Recognition of TusC by a series of nanobody variants

The target is the sulfurtransferase complex subunit TusC from Halieaceae: MASDTPKASGQAEPPRLLLVTRSPPYGSSLARSALDTALAAAAFDMAPALLFLDHGVLQLLPQQEGAASETRSHGKVLDSLPLYDIDRIYVDAAALLHFGLQDMPLPAAAEVVDSTGIRALLEGCDHILSF

The starting binder is a nanobody of 123 residues: EVQLVESGGGLVQAGGSLRLFCAASGFTVSDNLMAWLRQAPGKRREWVATIYPDGGIFYADSVKDRFTISRDNAKNTVSLQMNSLKPEDTAIYFCARNDGGGVINTEYGYDYWGQGTQVTVSS

The site on TusC comprises a strand (Glu111 to Val113) flanked by Ala110 and Asp114, a helical patch (Ala93, Leu96, Leu97), a loop bearing Gln102 and Asp103, and part of the N-terminal segment. Both chains are numbered sequentially, without an antibody numbering scheme. All structures and outcomes here come from prediction, and no affinity is measured.

In the starting model, the binder's CDR3 loop follows the strand, with Gly102, Ile104 and Asn105 hydrogen-bonding to the target backbone. Phe58 of CDR2 covers the helical patch, and framework Lys64 reaches target Asp103. Each mutant is made from and compared with the reference, the best design so far.

In simulations of the complex, the Tyr108Arg mutant is predicted to bind more favorably than the starting design. The CDR3 tyrosine rests against target Ala8 and Gln11, whereas the arginine hydrogen-bonds through its backbone to target Ser9. A flexible, charged residue may suit these polar surroundings better than a ring, although a backbone bond does not itself require arginine. This mutant becomes the reference.

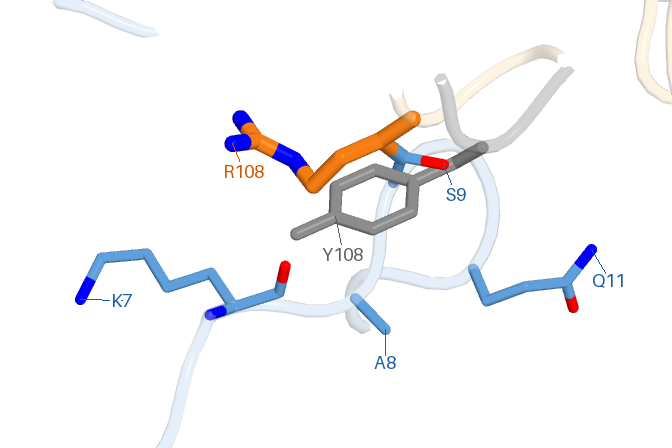
Tyr108Arg, with the old side chain in gray, the new one in orange, and target Lys7, Ala8, Ser9 and Gln11 in blue. In every panel, a dashed line is a polar contact in that particular model; the text follows the consensus of the predictions, so the two can differ.

The sequence containing Arg108Phe is predicted to bind more loosely. The bond to target Ser9 disappears, and the ring only grazes Lys7 and Ala8. Phenylalanine seems to find little nonpolar surface here to compensate, and arginine stays.

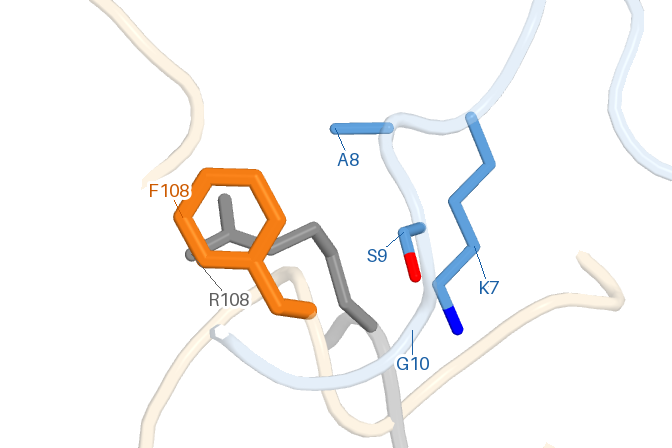
Arg108Phe beside target Lys7, Ala8, Ser9 and Gly10.

For Phe58Ser, the computed binding is far weaker. In the reference, the ring lies against target Ala93, Leu96, Leu97, Gln102 and Val112, spanning helix and strand. The mutant cannot be placed reliably, so its contacts are unknown, but serine is probably too small and polar to cover this largely hydrophobic surface. Phe58 is kept.

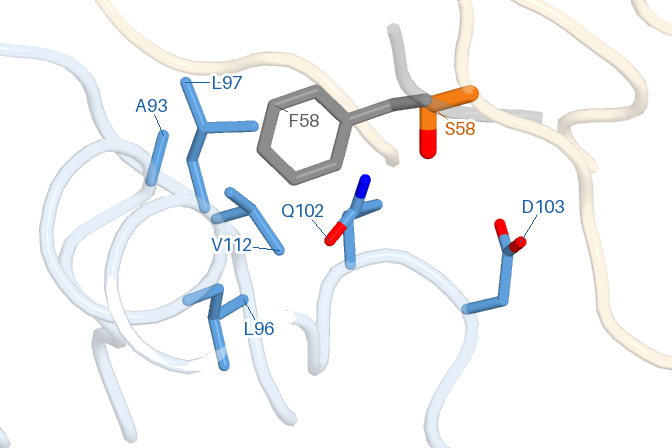
Phe58Ser among target Ala93, Leu96, Leu97, Gln102, Asp103 and Val112.

The mutant combining Ile57Leu and Ile104Asn is modelled to bind about as favorably as the reference, though in a different pose. Binder Ile104 lies against target Val112 and pairs with its backbone, while the asparagine has no lasting partner. Binder residue 57 trades marginal contact with target Leu97 and Gln102 for equally marginal contact with Gln64, Glu65 and Gly66. Because the pose changes, the tie does not show that the original arrangement tolerates either edit, and neither is kept.

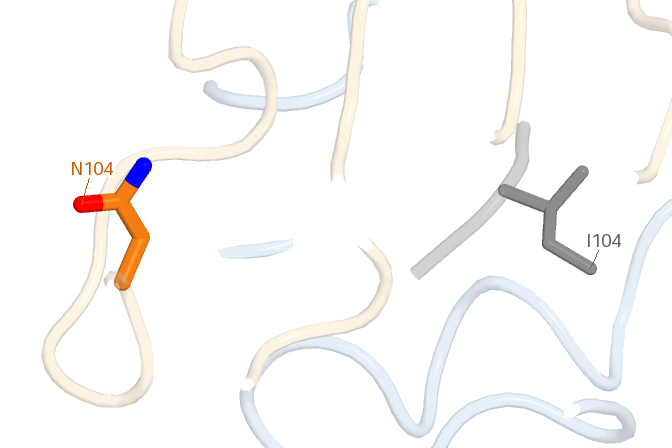
Ile104Asn, with the old binder laid onto the new pose and no target residue near enough to draw.

With Gly56Met, the predicted tightness is essentially unchanged. The CDR2 methionine leans on target Leu97, which glycine hardly reaches, but binder Phe58 loses its own contact with that leucine. Binder Tyr52 and Thr106 gain hydrogen bonds to target Asp114 and Glu111 respectively, and binder Asp61 meets target Pro105. These additions bring no clear net benefit, and glycine remains.

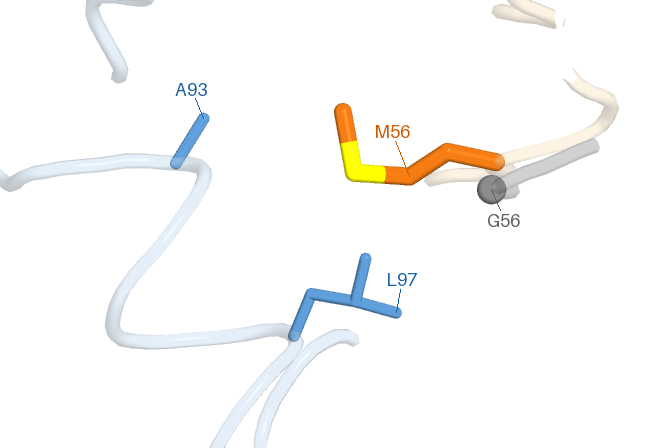
Gly56Met near target Ala93 and Leu97.

The computed binding is much weaker for Asn105Phe. The binder's asparagine hydrogen-bonds to the backbone of target Ala110 and Val112 while fitting against Glu111 and Val112. No dependable pose emerges for the mutant. A phenyl ring can replace neither the donor nor the acceptor of an amide, which plausibly explains the loss, and the edit is dropped.

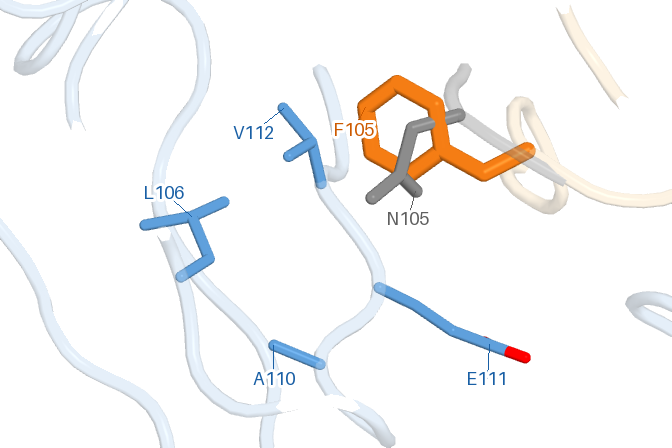
Asn105Phe laid onto the earlier design's pose, with target Leu106, Ala110, Glu111 and Val112.

In simulations, the Arg108Leu mutant is predicted to bind far less favorably than the reference. Leucine merely brushes target Lys7, Ser9 and Gly10, without the hydrogen bond to Ser9. Elsewhere, binder Tyr52 loses contact with target Asp114, as does binder Phe58 with target Val112. Together with the phenylalanine result, this suggests that purely hydrophobic side chains suit position 108 poorly. Arginine is retained.

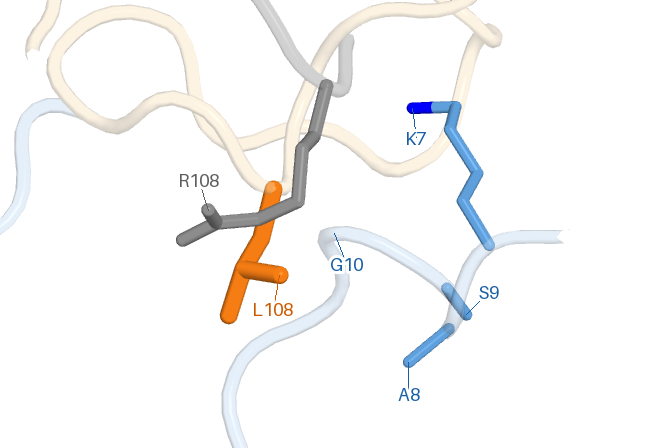
Arg108Leu alongside target Lys7, Ala8, Ser9 and Gly10.

The sequence carrying Asn105Ile is expected to bind much more loosely. Its model is too uncertain to show what replaces the asparagine's bonds to target Ala110 and Val112. Isoleucine is much nearer to asparagine in size than phenylalanine is, so the missing amide is a likelier common cause than bulk alone. The reference stands.

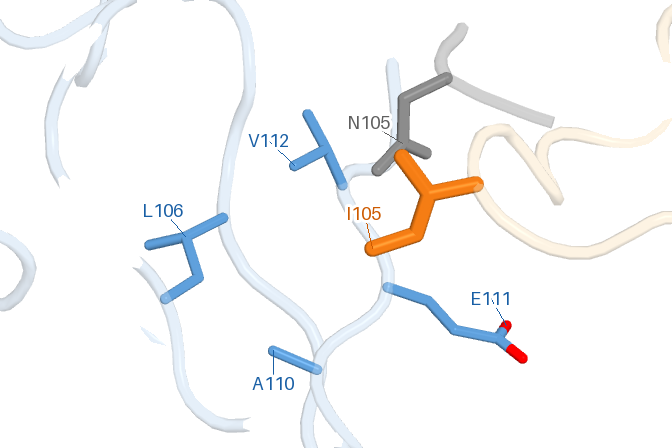
Asn105Ile with target Leu106, Ala110, Glu111 and Val112.

For Gly102Asn, the computed binding is far weaker. The binder's glycine forms a main-chain hydrogen bond with the backbone of target Asp114, and the mutant has no trustworthy placement. Asparagine has the same backbone bonding groups, so the likely difficulty is a lack of room for its side chain, or a loop conformation that favors glycine. Gly102 stays.

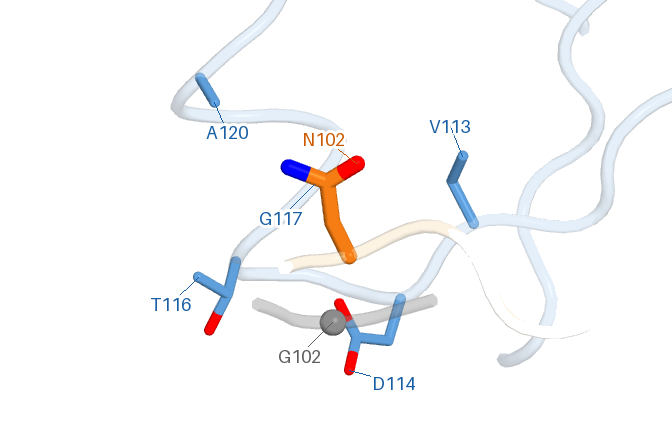
Gly102Asn near target Val113, Asp114, Thr116, Gly117 and Ala120.

In the modelled complex, the binder's Asp111Ala mutant is expected to bind about as well as the reference. Neither residue at this CDR3 position holds a contact with the target, although binder Arg108 newly touches target Ala12. The carboxylate appears to matter little to recognition, and the edit is not carried forward.

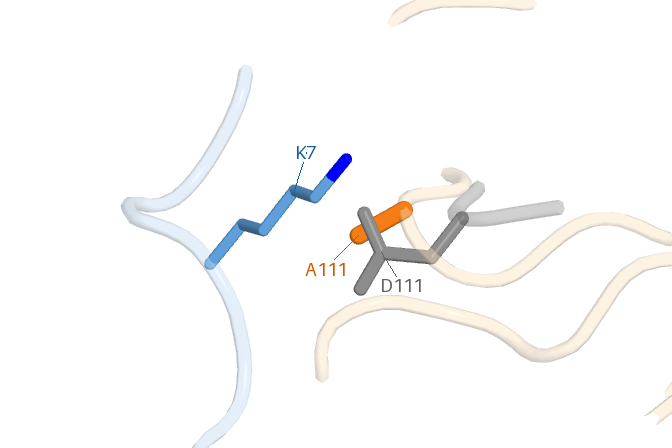
Asp111Ala and target Lys7, with the old binder laid onto the new pose.

The sequence containing Thr106Phe is predicted to hold the target more loosely. The CDR3 threonine only skims target Glu111, whereas the ring settles against Ala109, Ala110 and Glu111. The added contact does not explain the decline, though covering an acidic group with a nonpolar ring could carry a desolvation cost. Threonine is kept.

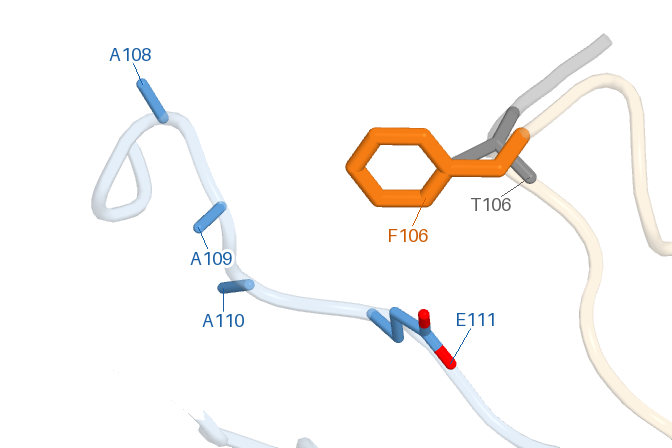
Thr106Phe beside target Ala108, Ala109, Ala110 and Glu111.

Computed binding is far weaker for Asn105Arg together with Thr106Asp. The original pair supplies the bonds to target Ala110 and Val112 and contact with Glu111, while the new pair yields no reliable pose. The result agrees with the other replacements of binder Asn105, but the two edits cannot be separated here. Both are discarded.

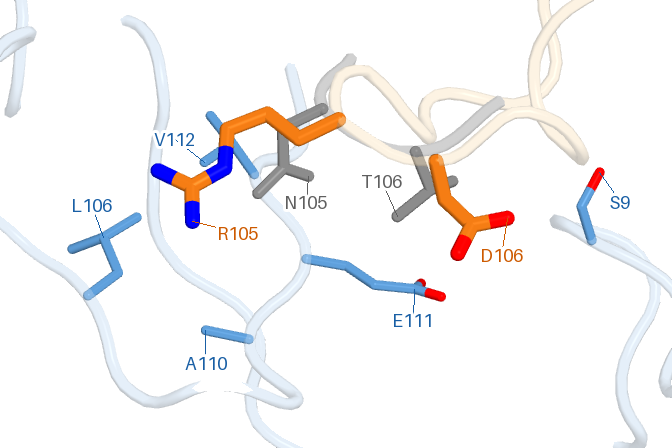
Asn105Arg and Thr106Asp laid onto the earlier design's pose, with target Ser9, Leu106, Ala110, Glu111 and Val112.

In simulations, the Gly100Tyr mutant is predicted to bind roughly as favorably as the reference. The CDR3 glycine scarcely reaches target Thr116, and the tyrosine lies against Ser9 instead. Target Asp114 gains a hydrogen bond from the backbone of binder Gly102 but loses contact with binder Tyr52. These changes may offset one another, and the reference is unchanged.

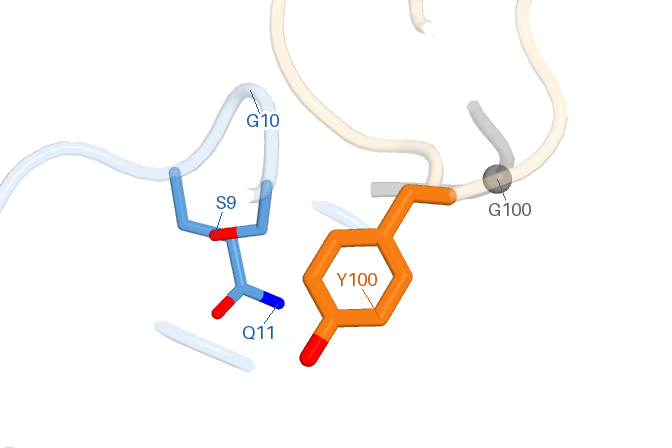
Gly100Tyr with target Ser9, Gly10 and Gln11, the old binder laid onto the new pose.

The sequence with Asp54Glu is predicted to bind more tightly. Neither acid at this CDR2 position makes a persistent target contact, and the only difference seen is that binder Tyr52 leaves target Asp114. The contacts do not account for the gain. This mutant becomes the reference.

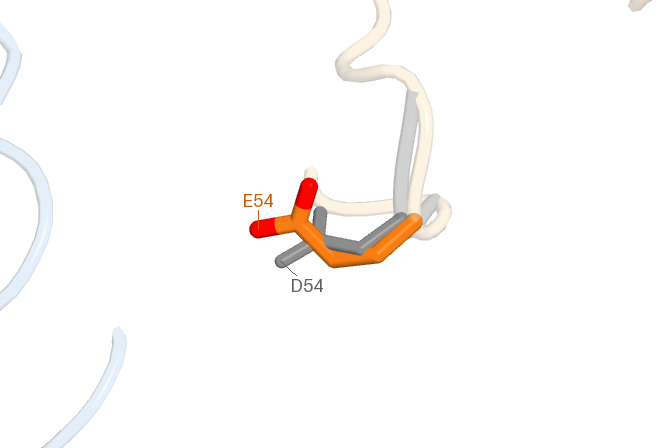
Asp54Glu, with the old binder laid onto the new pose and no target residue close enough to show.

For Tyr52Leu combined with Ile57Thr, the computed binding is much tighter. The CDR2 tyrosine presses against target Leu97, which the smaller leucine only brushes. Threonine, like isoleucine before it, sits at the fringe of target Leu97 and Gln102. No new contact explains the improvement. Smaller side chains might let CDR2 settle more easily against the helix, but neither edit can be credited alone. Both are kept.

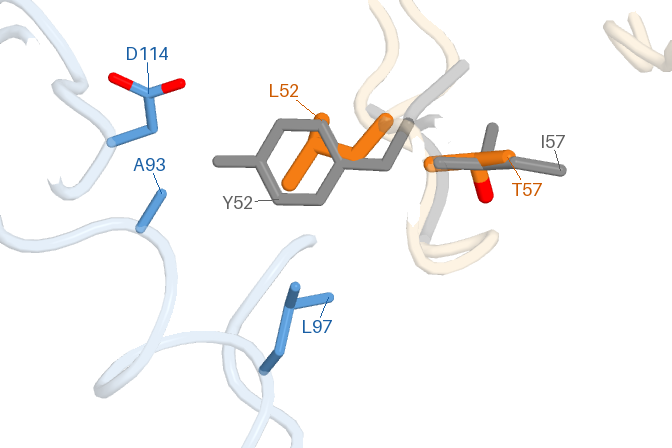
Tyr52Leu and Ile57Thr with target Ala93, Leu97 and Asp114.

The best design of the series carries Tyr52Leu, Asp54Glu, Ile57Thr and Tyr108Arg. Its interface is modelled with confidence, and it is predicted to bind far more favorably than the starting nanobody.

Its sequence is: EVQLVESGGGLVQAGGSLRLFCAASGFTVSDNLMAWLRQAPGKRREWVATILPEGGTFYADSVKDRFTISRDNAKNTVSLQMNSLKPEDTAIYFCARNDGGGVINTERGYDYWGQGTQVTVSS

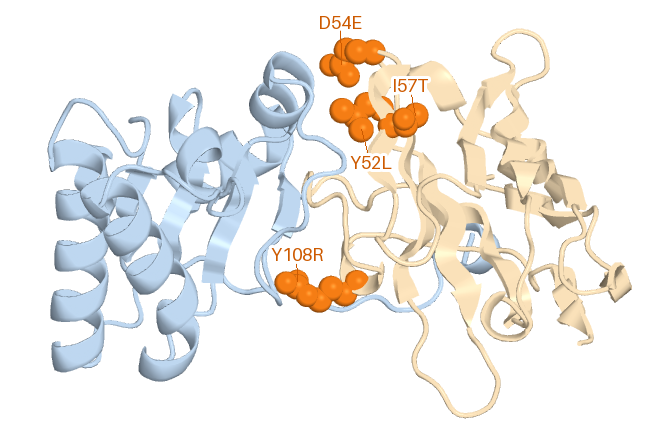
The whole final complex, with the target in pale blue, the binder in pale orange, and side chains that differ from the start as orange spheres.

Against this site, the predictions favor a binder that combines backbone recognition of the strand with hydrophobic cover of the helix. They favor glycine at binder position 102, paired with target Asp114, and asparagine at 105, bonded to target Ala110 and Val112. Between these, binder Val103 rests on target Glu111 and binder Ile104 pairs with target Val112, though neither is varied alone. Over the helical patch, phenylalanine at binder position 58 is strongly preferred to the small, polar serine. Arginine is the best residue tried at 108, and in the final model it forms a salt bridge with target Glu111, a plausible reason for that preference. Binder Lys64 keeps its hydrogen bond to the backbone of target Asp103, while binder Asp65 places a like charge near that acid. Neither position is tested.

In CDR2, the predictions also favor Leu52 and Thr57 as a pair, and Glu54, for reasons the contacts leave open. They weigh against replacing binder Gly102 or Asn105, against purely hydrophobic residues at 108, and against a phenyl ring at 106. Extra contact from larger side chains at 56 or 100 brings no clear computed advantage, so preserving the hydrogen bonds along the strand and the aromatic contact on the helix takes priority over enlarging the interface.